The target is a bacterial XdhC Rossmann domain-containing protein.

Target sequence: MESLVDQLIRVQEEGAAGVLATVVEVERNGEVQPGDNCLVRDGKLAGGKIRHARLLDAVLKEAEARLKEEKSKMVSLELPQGGGKIDVFFEVLPSPPKLIVVGCGHIAVPLAKLAKVLDFHVTVLDDRILFANRDRFPDADEVRVGDMAAILKEMSITPSTYIVLITRGHKYDELCLRETIYSPAKYIGMIGSRRRIQACFQRFREEEKIAEEVIQRVYAPIGLDIGTETPEEIALSIMAEIVKVRRGGTAKSLSGK

Starting binder sequence: MSGRSFYYFDEFDFDREFAEFSEKHQKKIVEIAKKDLEKHPDSEILRGRLKAVATAYEKSKKK

All structures here were computed, and every statement about binding is a prediction from a modeled interface, not a measurement.

## Trial 1

Phe14Ser/Glu20Gln/His25Phe made the starting design a far poorer predicted binder. In the binder's first two helices, Phe14 had rested against target Phe89, Glu20 had formed a salt bridge with target Lys71, and His25 had hydrogen-bonded to target Asp87. The variant could not be placed reliably, so the losses could not be weighed separately.

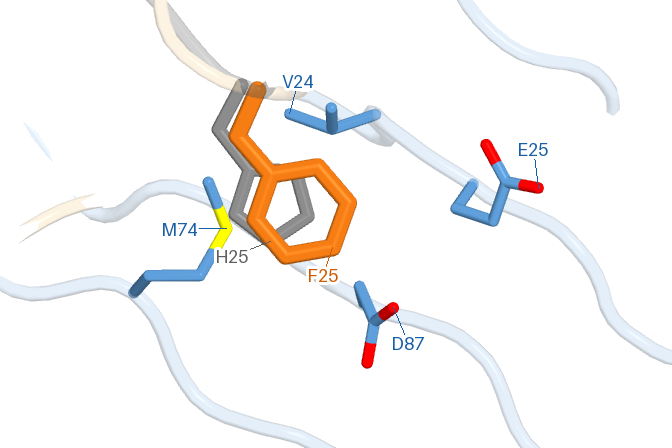
His25Phe near target Val24, Glu25, Met74 and Asp87, with the old side chain gray, the new one orange and target residues blue. Dashes in these pictures mark polar contacts in a single prediction; the text counts only contacts that most of the models share.

## Trial 2

Phe21Tyr/Lys24Gln/Arg49Ile was predicted to destabilize the complex severely. Binder Phe21 had lain against target Lys73, Met74 and Phe89, while Lys24 and Arg49 had paired with target Glu25 and Glu91. No dependable binding mode emerged, perhaps because neutral side chains could not replace those salt bridges.

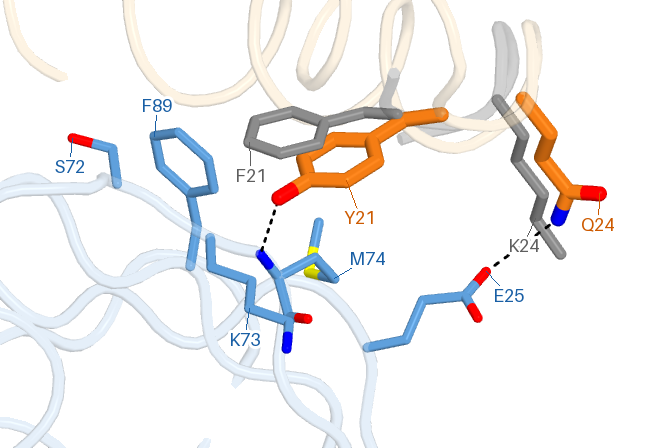
Phe21Tyr/Lys24Gln with target Glu25, Ser72, Lys73, Met74 and Phe89.

## Trial 3

Phe9Tyr/Glu17Tyr/Phe21Tyr was expected to be a much weaker binder. Binder Phe9 had touched target Pro94, and Glu17 had hydrogen-bonded to the backbone of target Ser72. The variant's position was uncertain. Phe21Tyr, shared with trial 2, may have pushed a hydroxyl into a largely nonpolar patch, but was never tested alone.

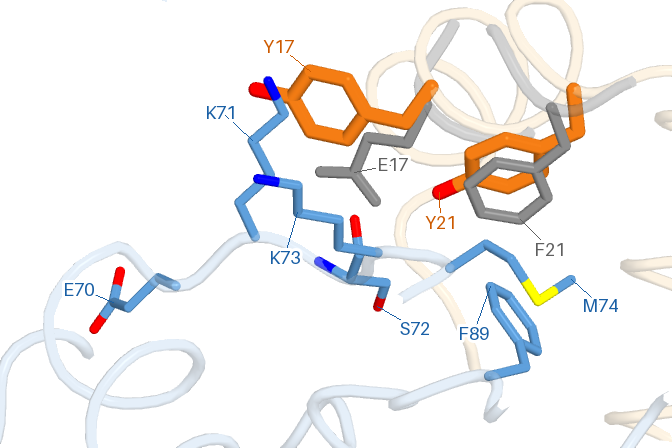
Glu17Tyr/Phe21Tyr with target Glu70, Lys71, Ser72, Lys73, Met74 and Phe89.

## Trial 4

Arg4Gly/Tyr8Arg/Phe12Pro left predicted binding about the same. In the binder's N-terminal loop, Gly4 gave up a salt bridge with target Asp119, Arg8 only grazed target Arg246, and position 12 stayed unengaged. The bridge from binder Glu20 to target Lys71 also disappeared, so neither ion pair seemed indispensable here.

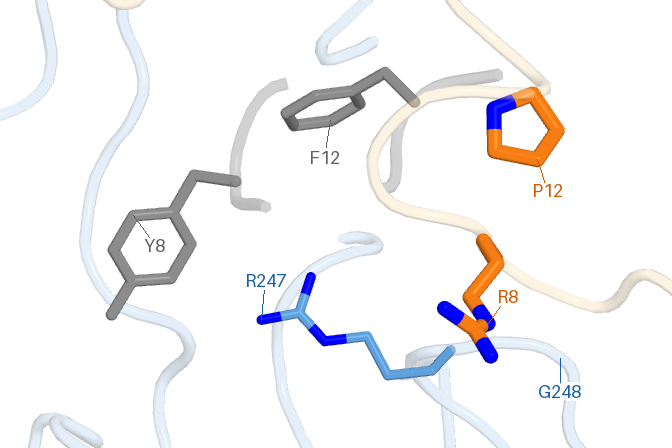
Tyr8Arg/Phe12Pro near target Arg247 and Gly248, with the old binder overlaid on the new pose.

## Trial 5

Phe12Ser/Glu17Gln/Ile29Ala gave a poorer predicted binder. Binder Gln17 preserved glutamate's contacts, and position 12 had none to lose. In the second helix, Ala29 still met target Phe89 but no longer reached Met74. A methyl group may have been too small to fill this hydrophobic site.

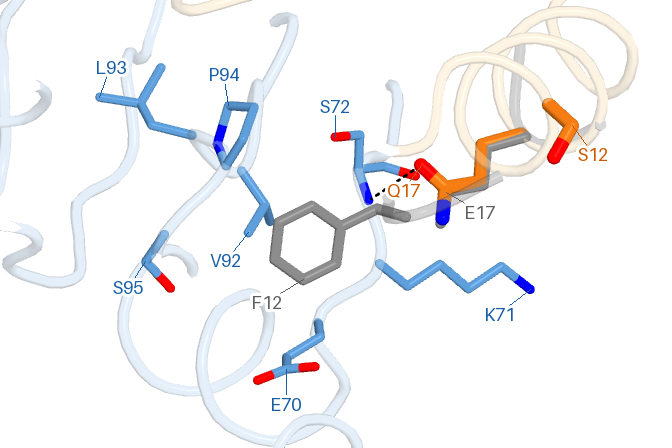
Phe12Ser/Glu17Gln with target Glu70, Lys71, Ser72, Val92, Leu93, Pro94 and Ser95.

## Trial 6

With Phe9Glu/Glu11Gln/Lys24Arg, the predicted stability of the complex was essentially unchanged. Binder Glu9 lost the contact with target Pro94, position 11 remained free, and Arg24 kept the salt bridge to target Glu25. The loop apparently contributed little at this stage.

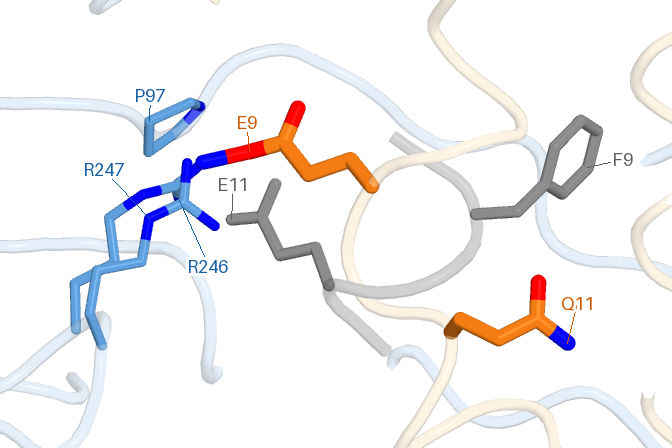
Phe9Glu/Glu11Gln near target Pro97, Arg246 and Arg247, with the old binder overlaid on the new pose.

## Trial 7

Phe6Ile/Glu17Asp/His40Glu was predicted to stabilize the complex and became the best design so far. Binder Phe6 had made no lasting contact, whereas Ile6 nestled against target Gln12, Leu93 and Pro94 and hydrogen-bonded to Gln12 through its backbone. The shorter Asp17 retained the bond to target Ser72 and added a salt bridge with Lys71. Glu40, like histidine, touched target Val5. Either the anchored loop or the new ion pair could have explained the gain.

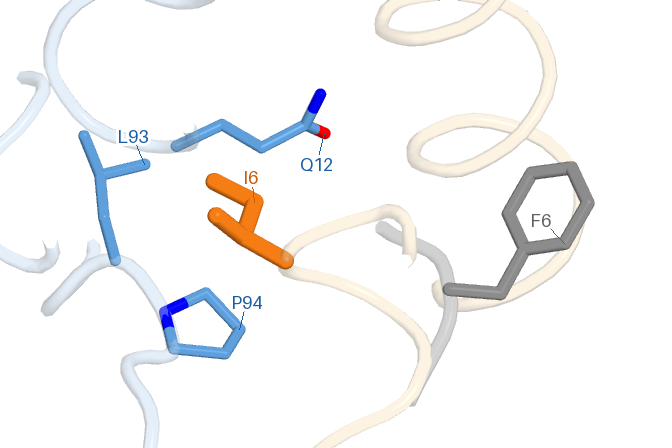
Phe6Ile with target Gln12, Leu93 and Pro94, with the old binder overlaid on the new pose.

## Trial 8

Introduced into this new design, Tyr7Phe/Phe9Pro/Asp36Glu was expected to weaken binding. Without its hydroxyl, binder residue 7 lost a hydrogen bond to target Glu91. Phe9 had by now spread across target Ser95, Pro96, Pro97 and Asp119, but proline merely brushed Pro94. Glu36 added only marginal contacts. Binder Ile6 also lost its bond to target Gln12, suggesting a dislodged loop.

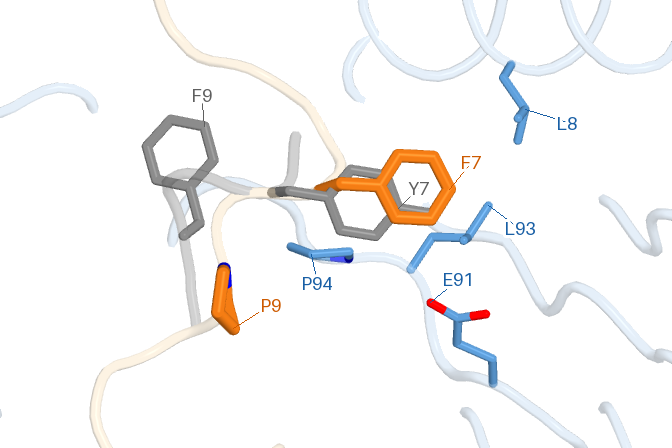
Tyr7Phe/Phe9Pro with target Leu8, Glu91, Leu93 and Pro94, with the old binder overlaid on the new pose.

## Trial 9

A far poorer predicted binder resulted from Glu20Tyr/Ser43Trp/Leu46Met. The first substitution removed a charged partner of target Lys71. Binder Ser43 and Leu46 had both adjoined target Val5, where tryptophan may have been too bulky, although the variant's placement was too uncertain to tell.

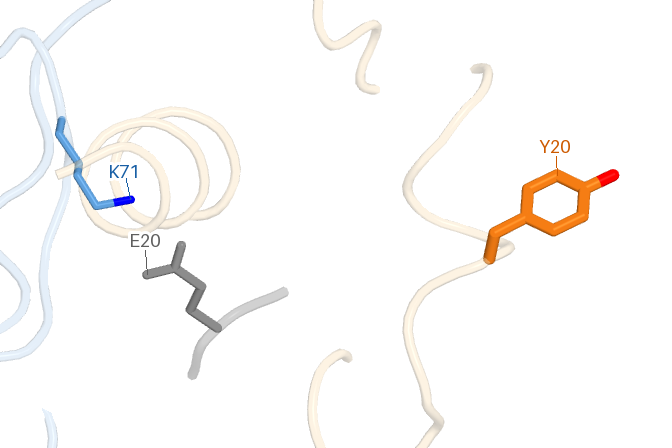
Glu20Tyr beside target Lys71, with the variant overlaid on the earlier design's pose.

## Trial 10

Phe21Leu/Lys24Arg/Ile29Val was neither a better nor a poorer predicted binder. Binder Leu21 lost target Lys73 but kept Met74 and Phe89, Arg24 still paired with target Glu25, and Val29 still met target Phe89. This patch seemed to accept somewhat smaller hydrophobic side chains.

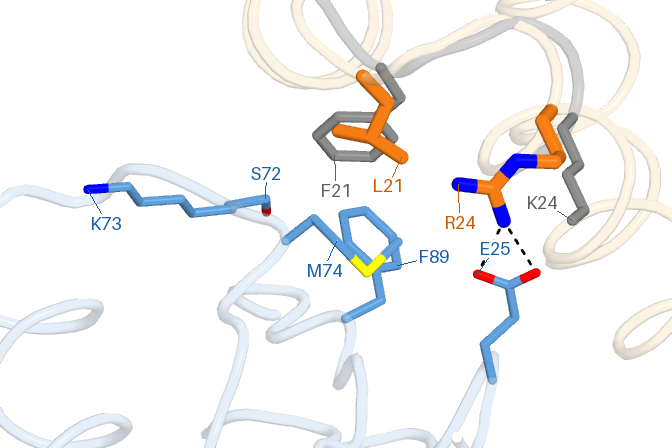
Phe21Leu/Lys24Arg with target Glu25, Ser72, Lys73, Met74 and Phe89.

## Trial 11

Tyr8Arg/Lys24Arg/Ile29Val was expected to be a stronger binder and was carried forward as the best design so far. Binder Tyr8 had only skimmed target Asp119, but Arg8 formed a salt bridge with it, taking over from Arg4. The backbones of binder Arg4 and Ser5 now hydrogen-bonded to target Gln12, and binder Asp10 paired with target Arg247.

Arg24 and Val29 preserved existing contacts and had brought no net gain in trial 10, which pointed to Arg8 without isolating it. Its benefit may have required an already anchored loop, since it had formed no such bridge in trial 4.

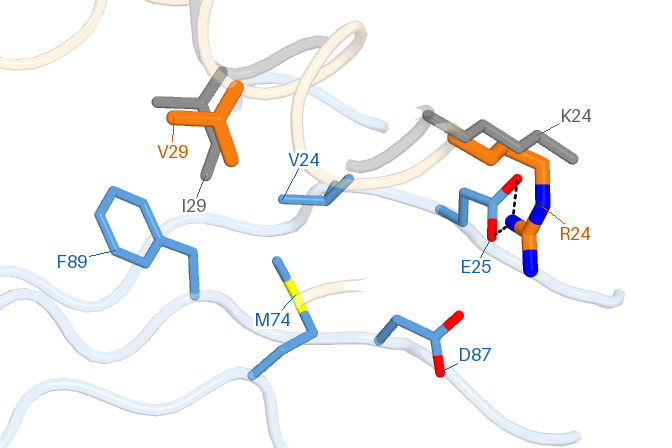
Lys24Arg/Ile29Val with target Val24, Glu25, Met74, Asp87 and Phe89.

## Trial 12

Ile6Phe/Phe9Pro/Glu11Gly was predicted to destabilize the improved complex. Binder Phe6 reached target Leu8 and Val11 but lacked isoleucine's backbone bond to Gln12, and Pro9 made no persistent contact. Gly11 surrendered a salt bridge with target Arg246 and contacts with Pro97 and Ser160. Several loop anchors thus vanished together.

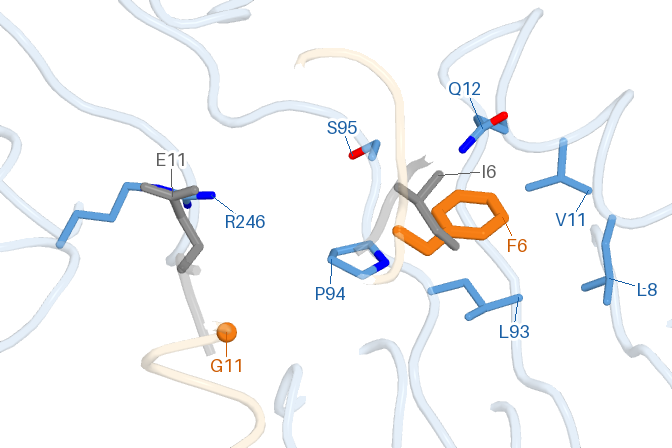
Ile6Phe/Glu11Gly with target Leu8, Val11, Gln12, Leu93, Pro94, Ser95 and Arg246.

## Trial 13

Tyr7Phe/Phe9Leu/Asp13Lys made little difference to predicted binding and was not kept. Binder Phe7 traded its hydrogen bond for contacts that included target Leu8, Leu20 and Leu93. Leu9, unlike proline, stayed against target Pro96 and Pro97, and the previously unengaged position 13 paired with target Glu70. These contacts may have offset the loss of the bonds from binder Arg4 and Ser5 to target Gln12.

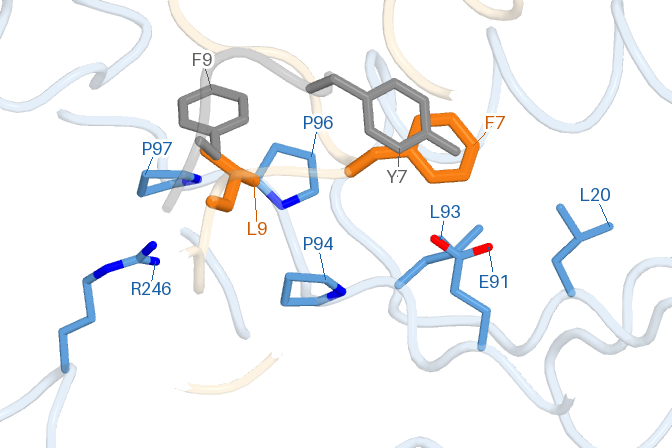
Tyr7Phe/Phe9Leu with target Leu20, Glu91, Leu93, Pro94, Pro96, Pro97 and Arg246.

## Trial 14

Glu11Leu/Glu20Ile/Ile45Val was expected to be a far weaker binder. Binder Leu11 and Ile20 both disengaged, abolishing salt bridges with target Arg246 and Lys71, while Val45 in the third helix still touched target Leu8. The lost charges were the likeliest cause, although the loop also slipped from some nonpolar contacts.

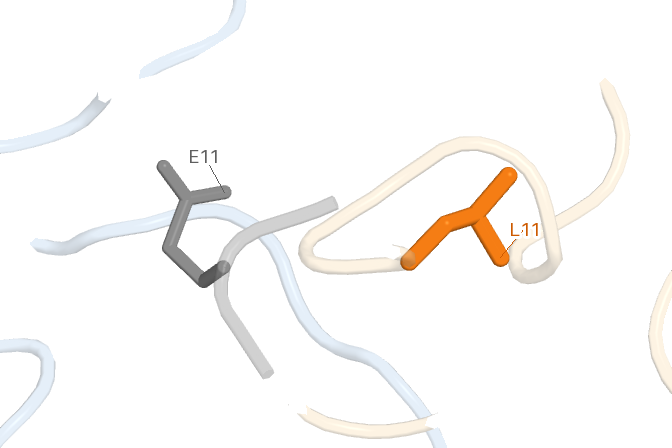
Glu11Leu, with the old binder overlaid on the new pose and no target residue close enough to draw.

## Trial 15

Glu20Leu/Glu40Pro/Ile45Pro was predicted to destabilize the complex greatly. Binder Glu20 had paired with target Lys71, while Glu40 and Ile45 had touched target Val5 and Leu8. No credible arrangement was found. Besides the missing charge, proline at 45 may have distorted the third helix, since it cannot donate a backbone hydrogen bond.

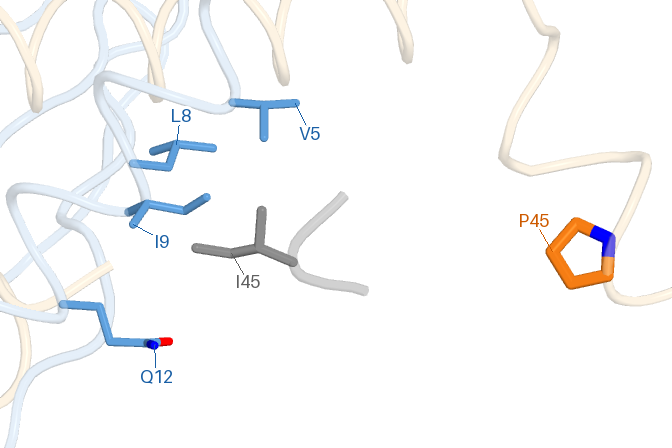
Ile45Pro near target Val5, Leu8, Ile9 and Gln12, with the variant overlaid on the earlier design's pose.

## What the predictions favor

The best design overall came from trial 11 and carried Phe6Ile/Tyr8Arg/Glu17Asp/Lys24Arg/Ile29Val/His40Glu. It was a far better predicted binder than the starting design, with a confidently modeled interface.

Final binder sequence: MSGRSIYRFDEFDFDRDFAEFSERHQKKVVEIAKKDLEKEPDSEILRGRLKAVATAYEKSKKK

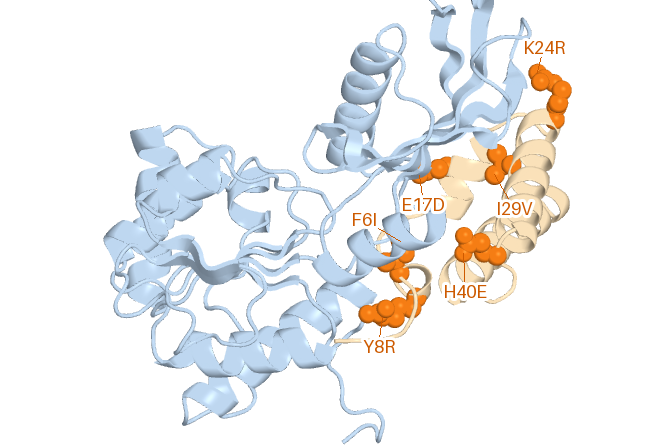
The final complex, with the target pale blue, the binder pale orange and side chains that differ from the start as orange spheres.

The predictions favored a hydrophobic center facing the target's strands, with binder Phe14, Phe21 and Val29 around target Phe89. Leucine at 21 and isoleucine at 29 also served. Around this center, the favored design placed binder Asp17 and Glu20 at target Lys71, His25 at target Asp87, a basic residue 24 at target Glu25, and Arg49 at target Glu91. Binder Ile45 and Leu46 covered the target's first helix.

The predictions also favored an anchored N-terminal loop, with binder Ile6 at target Gln12 and Leu93, and phenylalanine or leucine at 9 against the target's prolines. Binder Arg8, Asp10 and Glu11 complemented target Asp119, Arg247 and Arg246.

Substitutions to avoid, judged only from combinations, included proline at 9 or 45, tyrosine at 21, alanine at 29, and removal of the charge at 11 once the loop was anchored. Every variant replacing Glu20 was a far poorer predicted binder, although trial 4 suggested that its salt bridge alone was not the whole explanation.